Target, a glutaredoxin family protein from Bacillus (possibly one domain of it): MLVVLYSDDNCFYCQKQKEWFDAQNVEFDERDISKEKNLKEVQQLGAIGVPFTVIYKEYETIKISGLNYKKLKKHLGLV
Starting antibody Fv, VH and VL: VH: EVQLVQSGAEVKKPGSSVKVSCKASGYTFTDYYMHWVRQAPGQGLEWIGYIYAGLDVTKYAQKFQGRVTLTSDKSTSTAYMELSSLRSEDTAVYYCARVKFGNFYDIVWGQGTTVTVSS VL: DIQMTQSPSSLSASVGDRVTITCRASEHIYMALSWYQQKPGKVPKLLIYNANKLKEGVPSRFSGSGSGTDFTLTISSLQPEDVATYYCQHVNGLYITFGQGTRLEIK

The predicted pose of the binder on its target:
């Protein structure tokens, strides 16, 4: 399972999302959208803003927009 | 100065299709999202979806999936919304709105296009 | 998708009254909520973003509060030009959704 967070350094909710992942001991790959490659990737995934989390599982991909902790807990197997 | 100019009012028969245009000027068309929103008479605002012309990415609200098609023409900086299998409940004012990625407080609206579906 | 429910559907108030309109999200949306004003025949106008941030040029009698699932738009002293329909809006990284609207009239 791979967890990718698309973020921006000047984004308040992106900082909140990273703090939440750290508090839950979730390892994640951070992709800063100030880099053109990452911005194009997240837009190609259909996002219109950040924070935007993608969870890559063996047979499914889960896209979670914003600070949706209920959905994150569900798909990360947290309580 | 940023402007979105929409095509004129349309009267359509049930079962037909309508295609509304939204011509953009004053900015780089491929750098922004074009959202579509409608409003039936006496009703609230309803999000239809968006197109991002820079990557030709579209997303549709669940209610409109299968009936709406969003397209754009980069050479004319024009976005299009086509709605098929029209019904009387599709009678509404249709708006385009320009939005930059992650910036929902700097929105530019088109003037609206009235679509009337009647027999 | 997250649904936004406004209350009341309509109300009448007198000039100078304090007016309160509420919006409830079906899921926790933190502060990702905006308020719009729409007058008849006009395009929607953004009043409040991020739950409580006043858009530049909007009169200070408008304010927003709340977080999570329950949000409030307040007009501290109703003016005649505030006759309009008000909408809450949620925007996340995938889609936009609106409340059904609240029609405000002067009695």
């Amino acid at each position: 399972m791979l967890v990718v967070l698309y973020s921006d350094d000047n984004c308040f909710y992106c900082q909140k999302q990273k703090e939440w992942f750290d508090a839950q001991n979730v390892e994640f790959d951070e992709r800063d959208i100030s880099k053109e490659k990452n911005l194009k990737e997240v837009q190609q995934l259909g996002a219109i803003g950040v924070p935007f989390t993608v969870i890559y599982k063996e047979y499914e991909t889960i896209k979670i927009s914003g600070l949706n902790y209920k959905k994150l807990k569900k798909h990360l197997g947290l309580v | 100065e940023v402007q979105l100019v929409q095509s004129g009012a349309e009267v359509k028969k049930p079962g037909s299709s309508v295609k509304v245009s939204c011509k953009a000027s004053g900015y780089t068309f491929t750098d922004y999202y074009m959202h579509w929103v409608r409003q039936a008479p006496g009703q609230g605002l309803e999000w239809i979806g968006y197109i991002y012309a820079g990557l030709d990415v579209t997303k549709y609200a669940q209610k409109f999936q299968g009936r709406v098609t969003l397209t754009s023409d980069k050479s004319t900086s024009t976005a299009y919304m086509e709605l098929s299998s029209l019904r009387s409940e599709d009678t509404a004012v249709y708006y385009c709105a320009r939005v930059k990625f992650g910036n929902f407080y700097d929105i530019v609206w088109g003037q609206g296009t009235t679509v009337t579906v009647s027999s | 998708d997250i649904q936004m429910t406004q209350s009341p559907s309509s109300l009448s108030a007198s000039v100078g009254d304090r007016v309160t309109i509420t919006c409830r999200a079906s899921e926790h949306i933190y502060m990702a909520l905006s308020w719009y004003q729409q007058k008849p025949g006009k395009v929607p106008k953004l009043l409040i973003y991020n739950a409580n941030k006043l858009k530049e040029g909007v009169p200070s009698r408008f304010s927003g509060s709340g977080s999570g699932t329950d949000f409030t738009l307040t007009i501290s002293s109703l003016q005649p030009e505030d006759v309009a329909t008000y909408y809450c809006q949620h925007v996340n990284g995938l889609y936009i959704t609106f409340g059904q609207g609240t029609r405000l009239e002067i009695k």

Where does this antibody sit? The target is a small protein of a family known for redox chemistry, and the site centers on one of its loops, G46 to P51, with I48 in the middle. Helix residues L39, K40, V42, Q43 and Q44 flank the loop on one side. On the other lie strand residues F52, K63 and S65, the neighboring G66, L67 and N68, and the helix residues Y13 and Y69.

VH brings most of the grease. F101 in CDR-H3 reaches into a pocket lined by I33, L39, V42, Q43, A47, I48, G49 and V50, while Y33, H35, Y50 and F104 all touch I48. Y52, L55 and V57 cover the helix at K40, Q43 and Q44. VL adds Y30 against L67 and Y69, N92 against S65, and L94 against F52 and S65. G102 of VH and G93 of VL each pair backbone to backbone with I48. Residues are numbered sequentially along each chain. Every structure and every ranking here is a computer prediction; no assay stands behind any of it.

Q: Two VL mutations come together: Y to F at position 30 in CDR-L1, and G to N at position 93 in CDR-L3. What happens to the mutant?
A: It outperforms the starting design in silico, and both mutations enter the template. F30 still rests on L67 and Y69 and now also meets Y13. N93 keeps the backbone pairing with I48, and its side chain adds hydrogen bonds to the backbones of V50 and P51. A polar side chain probably suits this exposed loop backbone, though the two mutations are not separated.

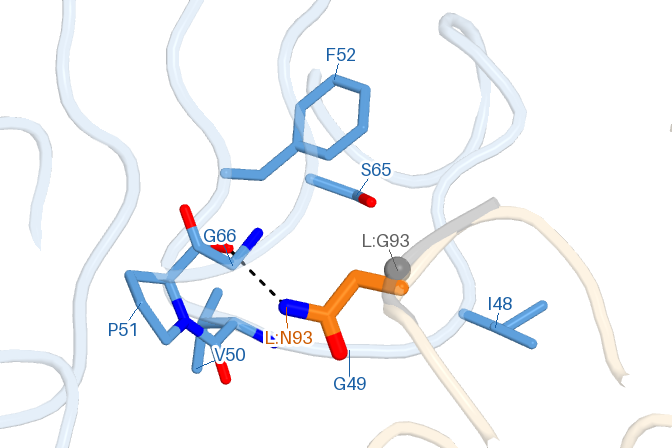
VL G93N, with target residues I48, G49, V50, P51 and S65 around it; the old side chain is gray, the new one orange and the target blue. In every panel, a dashed line is a polar contact in that particular model; a bond that most other predictions lack is treated as absent in the text.

Q: Next, F to G at position 104 in CDR-H3 of VH, with N to Y at position 93 of VL. How does the pair fare?
A: Predicted affinity falls sharply, so the template stands. It has F104 lying against I48 and N93 bonded to the loop backbone. The model places neither new residue reliably, so only the losses can be discussed. Glycine has no side chain to cover I48, and tyrosine is much bulkier than asparagine; either could hurt, and the pair cannot say which does.

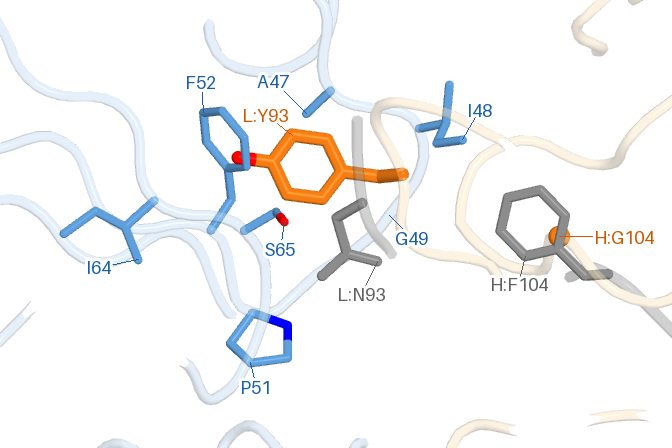
VH F104G and VL N93Y laid onto the template's pose, near target residues A47, I48, G49, P51 and S65.

Q: Now a single mutation, L to E at position 94 in CDR-L3 of VL. Which way does it go?
A: Computed binding goes up, and E94 joins the template. L94 lies against F52 and S65. E94 keeps its place beside F52 and gains a hydrogen bond to S65, while nearby V91 of VL comes to rest on I48. A polar side chain is likely a better neighbor for a serine than a leucine is.

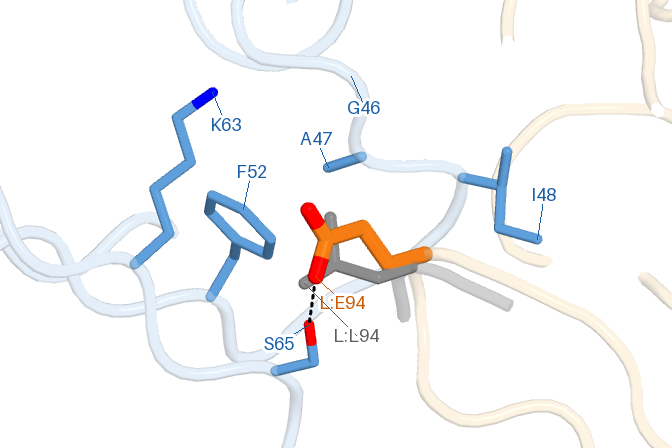
VL L94E beside target residues F52, K63 and S65.

Q: Take F to N at position 104 of VH together with E to Y at position 94 of VL. What is the result?
A: The predicted effect is strongly negative, and neither mutation is kept. The template has F104 on I48, and E94 beside F52 with its bond to S65. The new side chains have no trustworthy placement. Asparagine is a polar, smaller cover for I48, which may cost something, but the contacts cannot divide the blame.

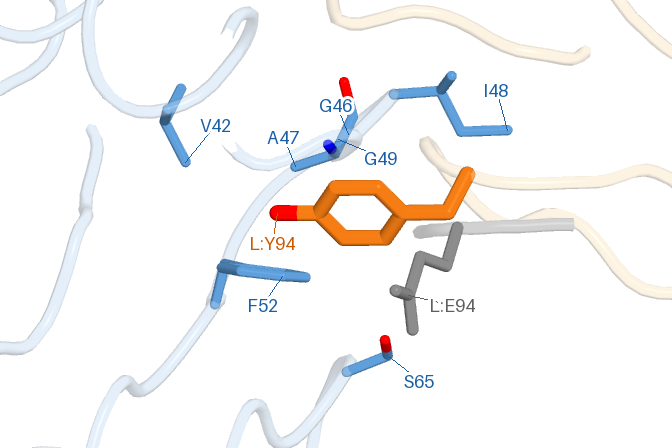
VL E94Y laid onto the template's pose, near target residues I48, G49, F52 and S65.

Q: Two neighbors in CDR-L3 of VL change at once, N to A at position 93 and E to R at position 94. What does the mutant do?
A: It underperforms in silico by a wide margin, leaving the template as it was. Alanine has no polar group to replace the N93 side chain's hydrogen bonds to V50 and P51, and arginine reverses the charge of E94. Both are plausible costs. The pose is too uncertain to show what replaces the old contacts.

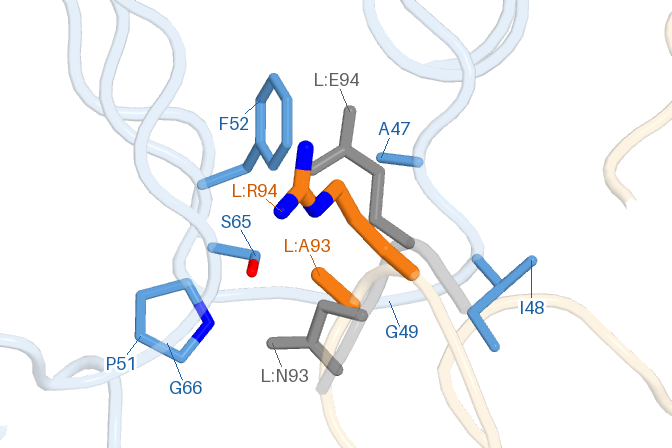
VL N93A and E94R, near target residues I48, G49, P51, F52 and S65.

Q: Consider H to T at position 35 in CDR-H1 of VH, along with M to R at position 31 in CDR-L1 of VL. Where does the ranking land?
A: Far below the template, which does not change: this mutant is expected to reduce affinity greatly. H35 only grazes I48, and M31 bonds to Y13 through its own backbone. Neither contact looks large enough to account for such a drop, and the modelled positions of T35 and R31 are unreliable. The cause stays open.

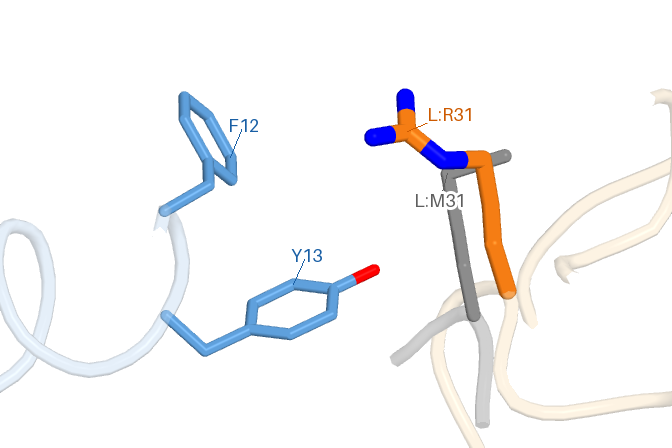
VL M31R beside target residues F12 and Y13.

Q: Position 93 of VL again, this time alone: N to I. What follows?
A: Computed binding goes down steeply, and N93 stays. Isoleucine actually touches more of the target, reaching A47, G49, V50, F52 and S65, and the backbone pairing with I48 survives. What disappears is the side chain's hydrogen bonding to the backbones of V50 and P51. The likely lesson is that greasy contact does not replace polar bonding here.

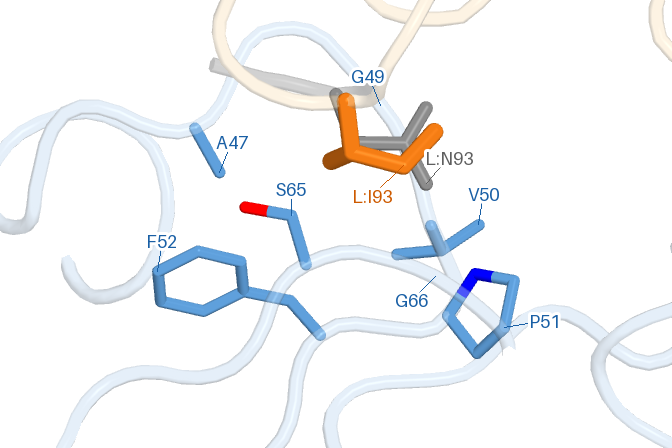
VL N93I among target residues A47, G49, V50, P51, F52 and S65.

Q: The pair is G to S at position 102 in CDR-H3 of VH and M to E at position 31 of VL. How does it rank?
A: Much worse, by prediction, and the template holds. G102 pairs its backbone with I48; S102 loses that and makes only light contact with D8, I33 and V50. E31 keeps its backbone bond to Y13 and also lies against F12 and Y13. The lost pairing is the clearest visible damage, but E31 may share in it.

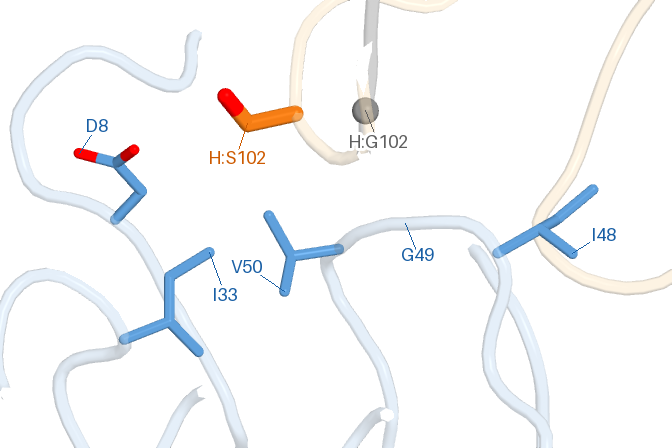
VH G102S near target residues D8, I33, I48 and V50.

Q: A single mutation in CDR-H2 of VH: Y to R at position 52. Does affinity move?
A: Predicted affinity falls, plainly though not drastically, so Y52 remains. Both side chains lie against Q43. Around them, Y33 of VH loses its hydrogen bond to Q43 and V91 of VL leaves I48, while N93 of VL gains contact with S65. Trading an aromatic ring for a charged chain probably gives Q43 a poorer partner.

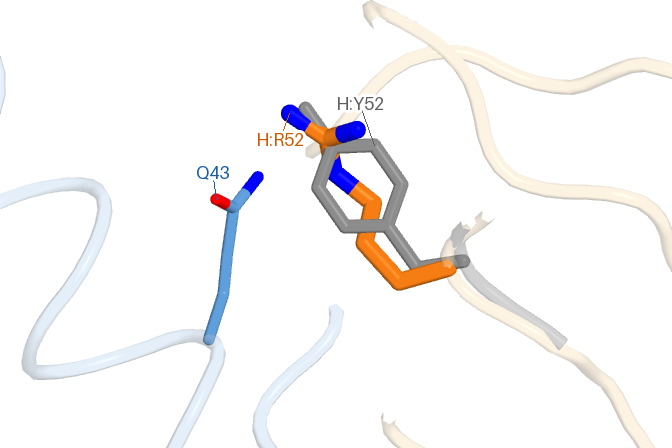
VH Y52R against target residue Q43.

Q: Two VH mutations introduce the same residue, Y to I at position 33 in CDR-H1 and V to I at position 57 in CDR-H2. What comes of them?
A: This mutant is expected to reduce affinity heavily, and the template keeps both old residues. Y33 lies on Q43 and I48 and hydrogen-bonds to Q43 and to the backbone of A47; V57 touches Q44. Isoleucine cannot make side-chain hydrogen bonds, so losing Y33 is a likely cost. The new pose is unreliable, and V57I is not tested separately.

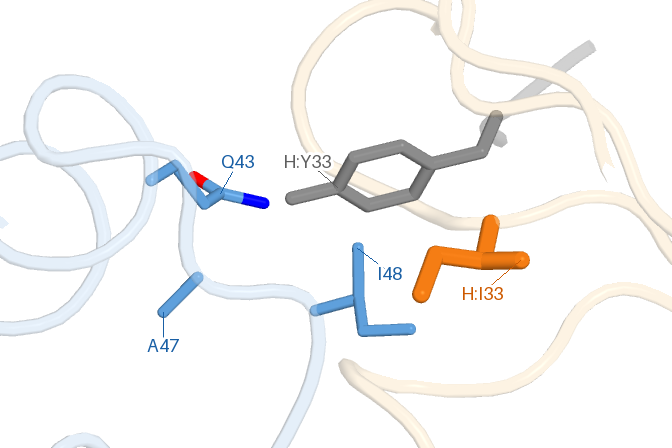
VH Y33I near target residues Q43, A47 and I48.

Q: Y to R at position 52 of VH returns, now with N to D at position 92 in CDR-L3 of VL. Does company change the answer?
A: No, the predicted effect is again negative, and the template is unchanged. R52 still lies on Q43 and D92 still touches S65, as N92 does. Y33 loses its bond to Q43 and L55 its contact with K40, while K59 of VH reaches G46. Since Y52R also ranks worse alone, N92D at least brings no visible rescue.

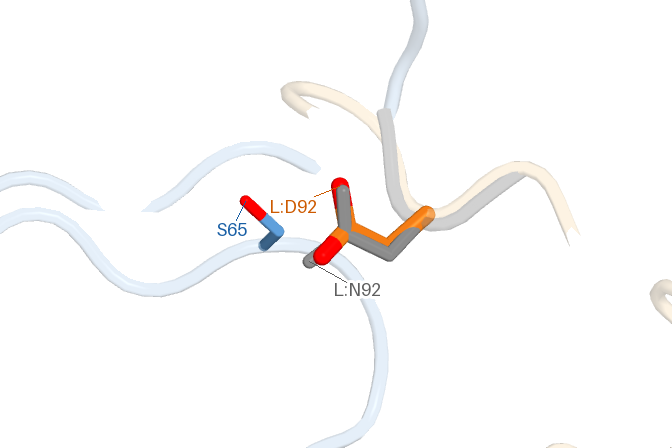
VL N92D beside target residue S65.

Q: How much does the side chain at position 94 of VL matter? Mutate E to A, alone.
A: Computed binding stays about level, and the template keeps E94. Alanine gives up the bond to S65 and the contact with F52, merely brushing G46, I48, F52 and S65. The glutamate's contacts therefore seem to be worth little by themselves, and part of the earlier gain may come from removing leucine.

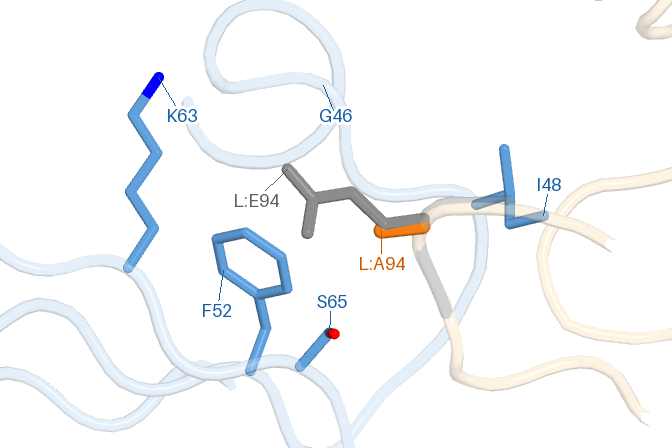
VL E94A near target residues F52, K63 and S65.

Q: In CDR-H2 of VH, mutate Y to V at position 50. What does the model say?
A: It predicts a large loss, so Y50 stays. Y50 rests on I48 and hydrogen-bonds to the backbone of G46; V50 of VH only skims I48. Nearby, Y33 loses its bond to Q43, L55 its contact with Q43, and F104 its contact with I48. Valine is probably too small to fill the space of an aromatic ring.

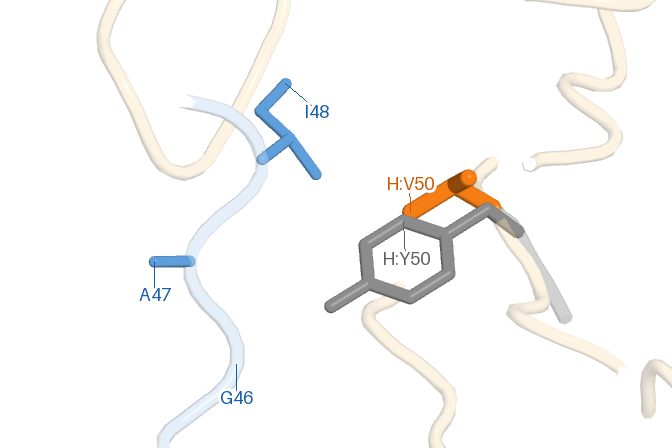
VH Y50V near target residues G46, A47 and I48.

Q: Position 52 of VH takes another residue, Y to I. Is a greasy side chain any different from a charged one?
A: Not in direction: the mutant underperforms the template in silico, and Y52 is retained. I52 lies against Q43 just as Y52 does, but Y33 again loses its hydrogen bond to Q43. With arginine and isoleucine both ranking worse, an aromatic side chain seems to suit Q43 best among those tried.

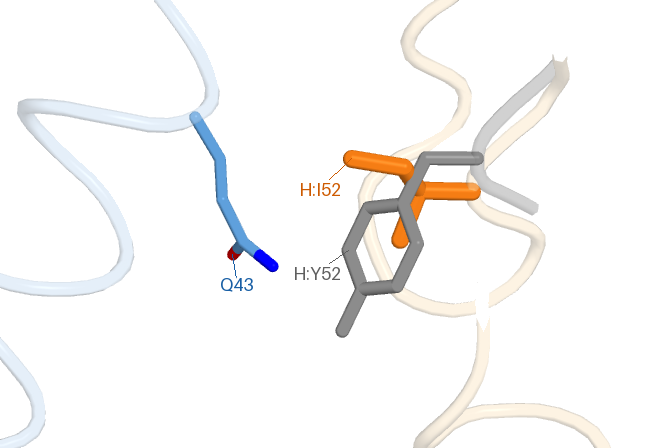
VH Y52I against target residue Q43.

Q: Two VH mutations arrive together: Y to F at position 50 in CDR-H2 and G to N at position 102 in CDR-H3. What is their joint effect?
A: The predicted effect is positive, and the template takes both. F50 gives up the hydrogen bond to G46 but still covers G46 and I48. N102 keeps the backbone pairing with I48, touches G49, and adds a side-chain hydrogen bond to the backbone of V50. That new polar contact may outweigh the lost one, though the pair does not isolate it.

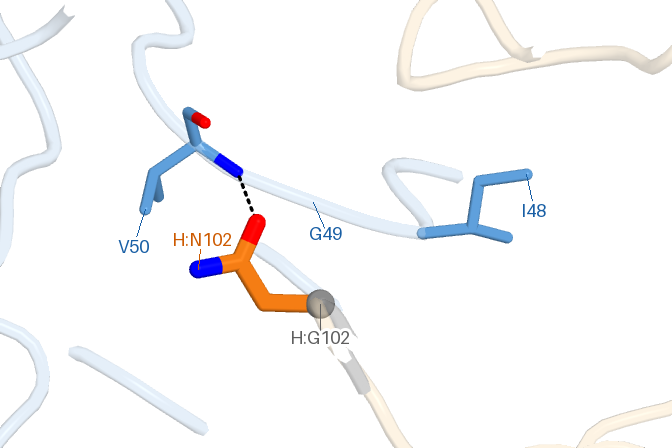
VH G102N near target residues I48, G49 and V50.

Q: F to Y at position 104 of VH joins N to S at position 93 of VL. Both are modest changes, so what do they do?
A: Predicted affinity drops, and neither is adopted. Y104 finds no stable contact on the target, where F104 rests on I48. S93 keeps the backbone pairing with I48 and bonds to the backbones of G49 and P51, but not V50. V91 also leaves I48. The added polarity at 104 may be unwelcome beside I48, though S93 could contribute.

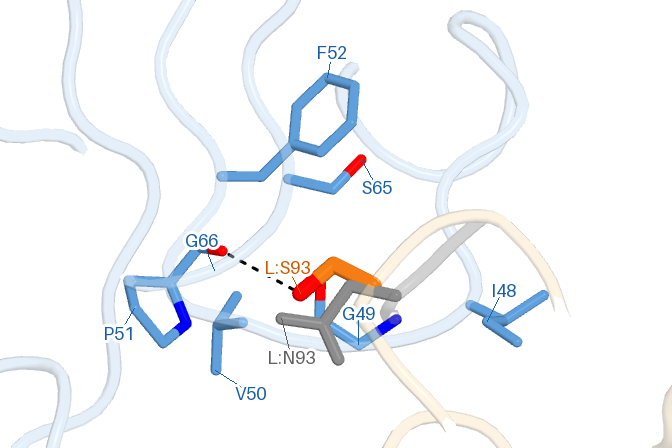
VL N93S near target residues I48, G49, V50, P51 and S65.

Q: Now F back to Y at position 50 of VH, with E to P at position 94 of VL. Where does this leave the design?
A: Computed binding goes down, and F50 and E94 remain. Y50 recovers its hydrogen bond to the backbone of G46, yet P94 loses S65 and hardly meets G46 and I48. Beside it, N93 loses its backbone pairing with I48 and its bond to V50. K59 of VH also comes near K63, like charge to like. Proline's rigidity may disturb the loop, but the mutations are not separated.

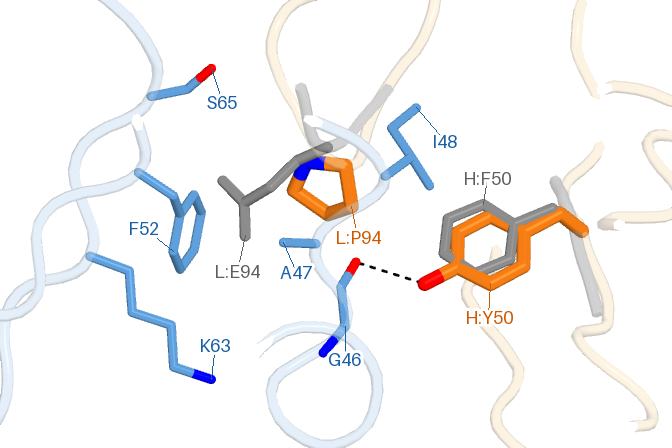
VH F50Y and VL E94P near target residues G46, I48, F52, K63 and S65.

Q: Two CDR-L3 mutations in VL: N to V at position 92 and E to D at position 94. What is the outcome?
A: The mutant is expected to reduce affinity, so the template is kept. V92 settles on S65, which N92 only grazes. D94 still touches F52 and bonds to S65, and N93 even gains a backbone pairing with G49. These contacts do not explain the loss. Aspartate is shorter than glutamate and valine is less polar than asparagine, but neither is shown to be the cause.

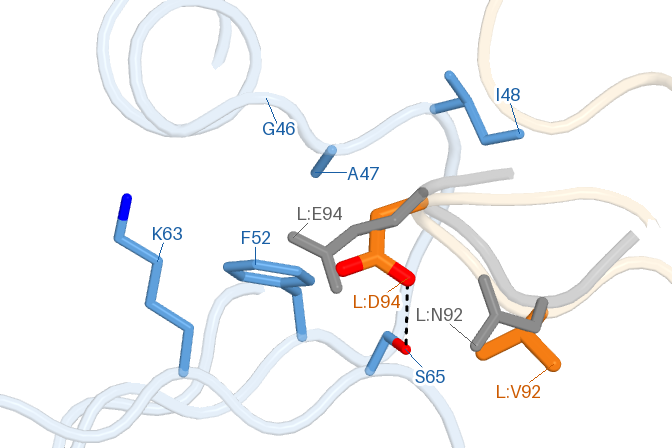
VL N92V and E94D near target residues F52, K63 and S65.

The best design overall is thus the template carrying Y50F and G102N in VH, and Y30F, G93N and L94E in VL: VH: EVQLVQSGAEVKKPGSSVKVSCKASGYTFTDYYMHWVRQAPGQGLEWIGFIYAGLDVTKYAQKFQGRVTLTSDKSTSTAYMELSSLRSEDTAVYYCARVKFNNFYDIVWGQGTTVTVSS VL: DIQMTQSPSSLSASVGDRVTITCRASEHIFMALSWYQQKPGKVPKLLIYNANKLKEGVPSRFSGSGSGTDFTLTISSLQPEDVATYYCQHVNNEYITFGQGTRLEIK

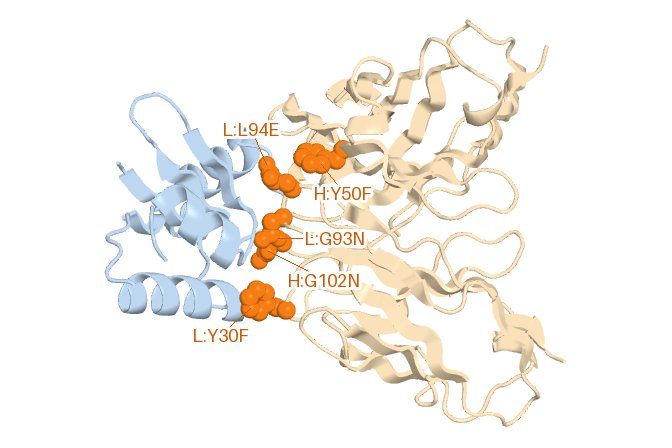
The whole complex, with the target in pale blue, the antibody in pale orange, and the side chains that differ from the start as orange spheres.

It ranks far above the starting design in silico, with a predicted interface of moderate confidence.

What, then, does this target want from a binder? The predictions favor close cover of I48 and polar bonding to the loop around it. In VH, F101 has the broadest contact, though no mutation tests it. Position 50 favors a large aromatic: valine alone costs a great deal, while phenylalanine appears in the best design and its preference over tyrosine is not isolated. Position 104 keeps phenylalanine, since glycine, asparagine and tyrosine all rank lower, each in company with another mutation. Position 52 favors tyrosine against Q43 over arginine or isoleucine. Tyrosine at 33 looks valuable for its hydrogen bonds, with the doubt that its only replacement came with V57I.

Beside the loop, asparagine is the favored side chain at VL 93, where it bonds to the backbones of V50 and P51. Isoleucine alone fails badly in prediction, and tyrosine, alanine and serine rank lower in pairs. Asparagine at VH 102 also looks helpful, but it arrives with Y50F. At VL 94, glutamate is favored over leucine, yet alanine does about as well, so the position is tolerant rather than demanding; tyrosine, arginine, proline and aspartate all appear only in losing pairs.

The predictions advise against shrinking the aromatic at VH 50, trading polar bonding for grease at VL 93, or replacing the tyrosine that faces Q43. Changes at VH 35 and at VL 31 and 92 never accompany a gain, but their own effects remain unknown.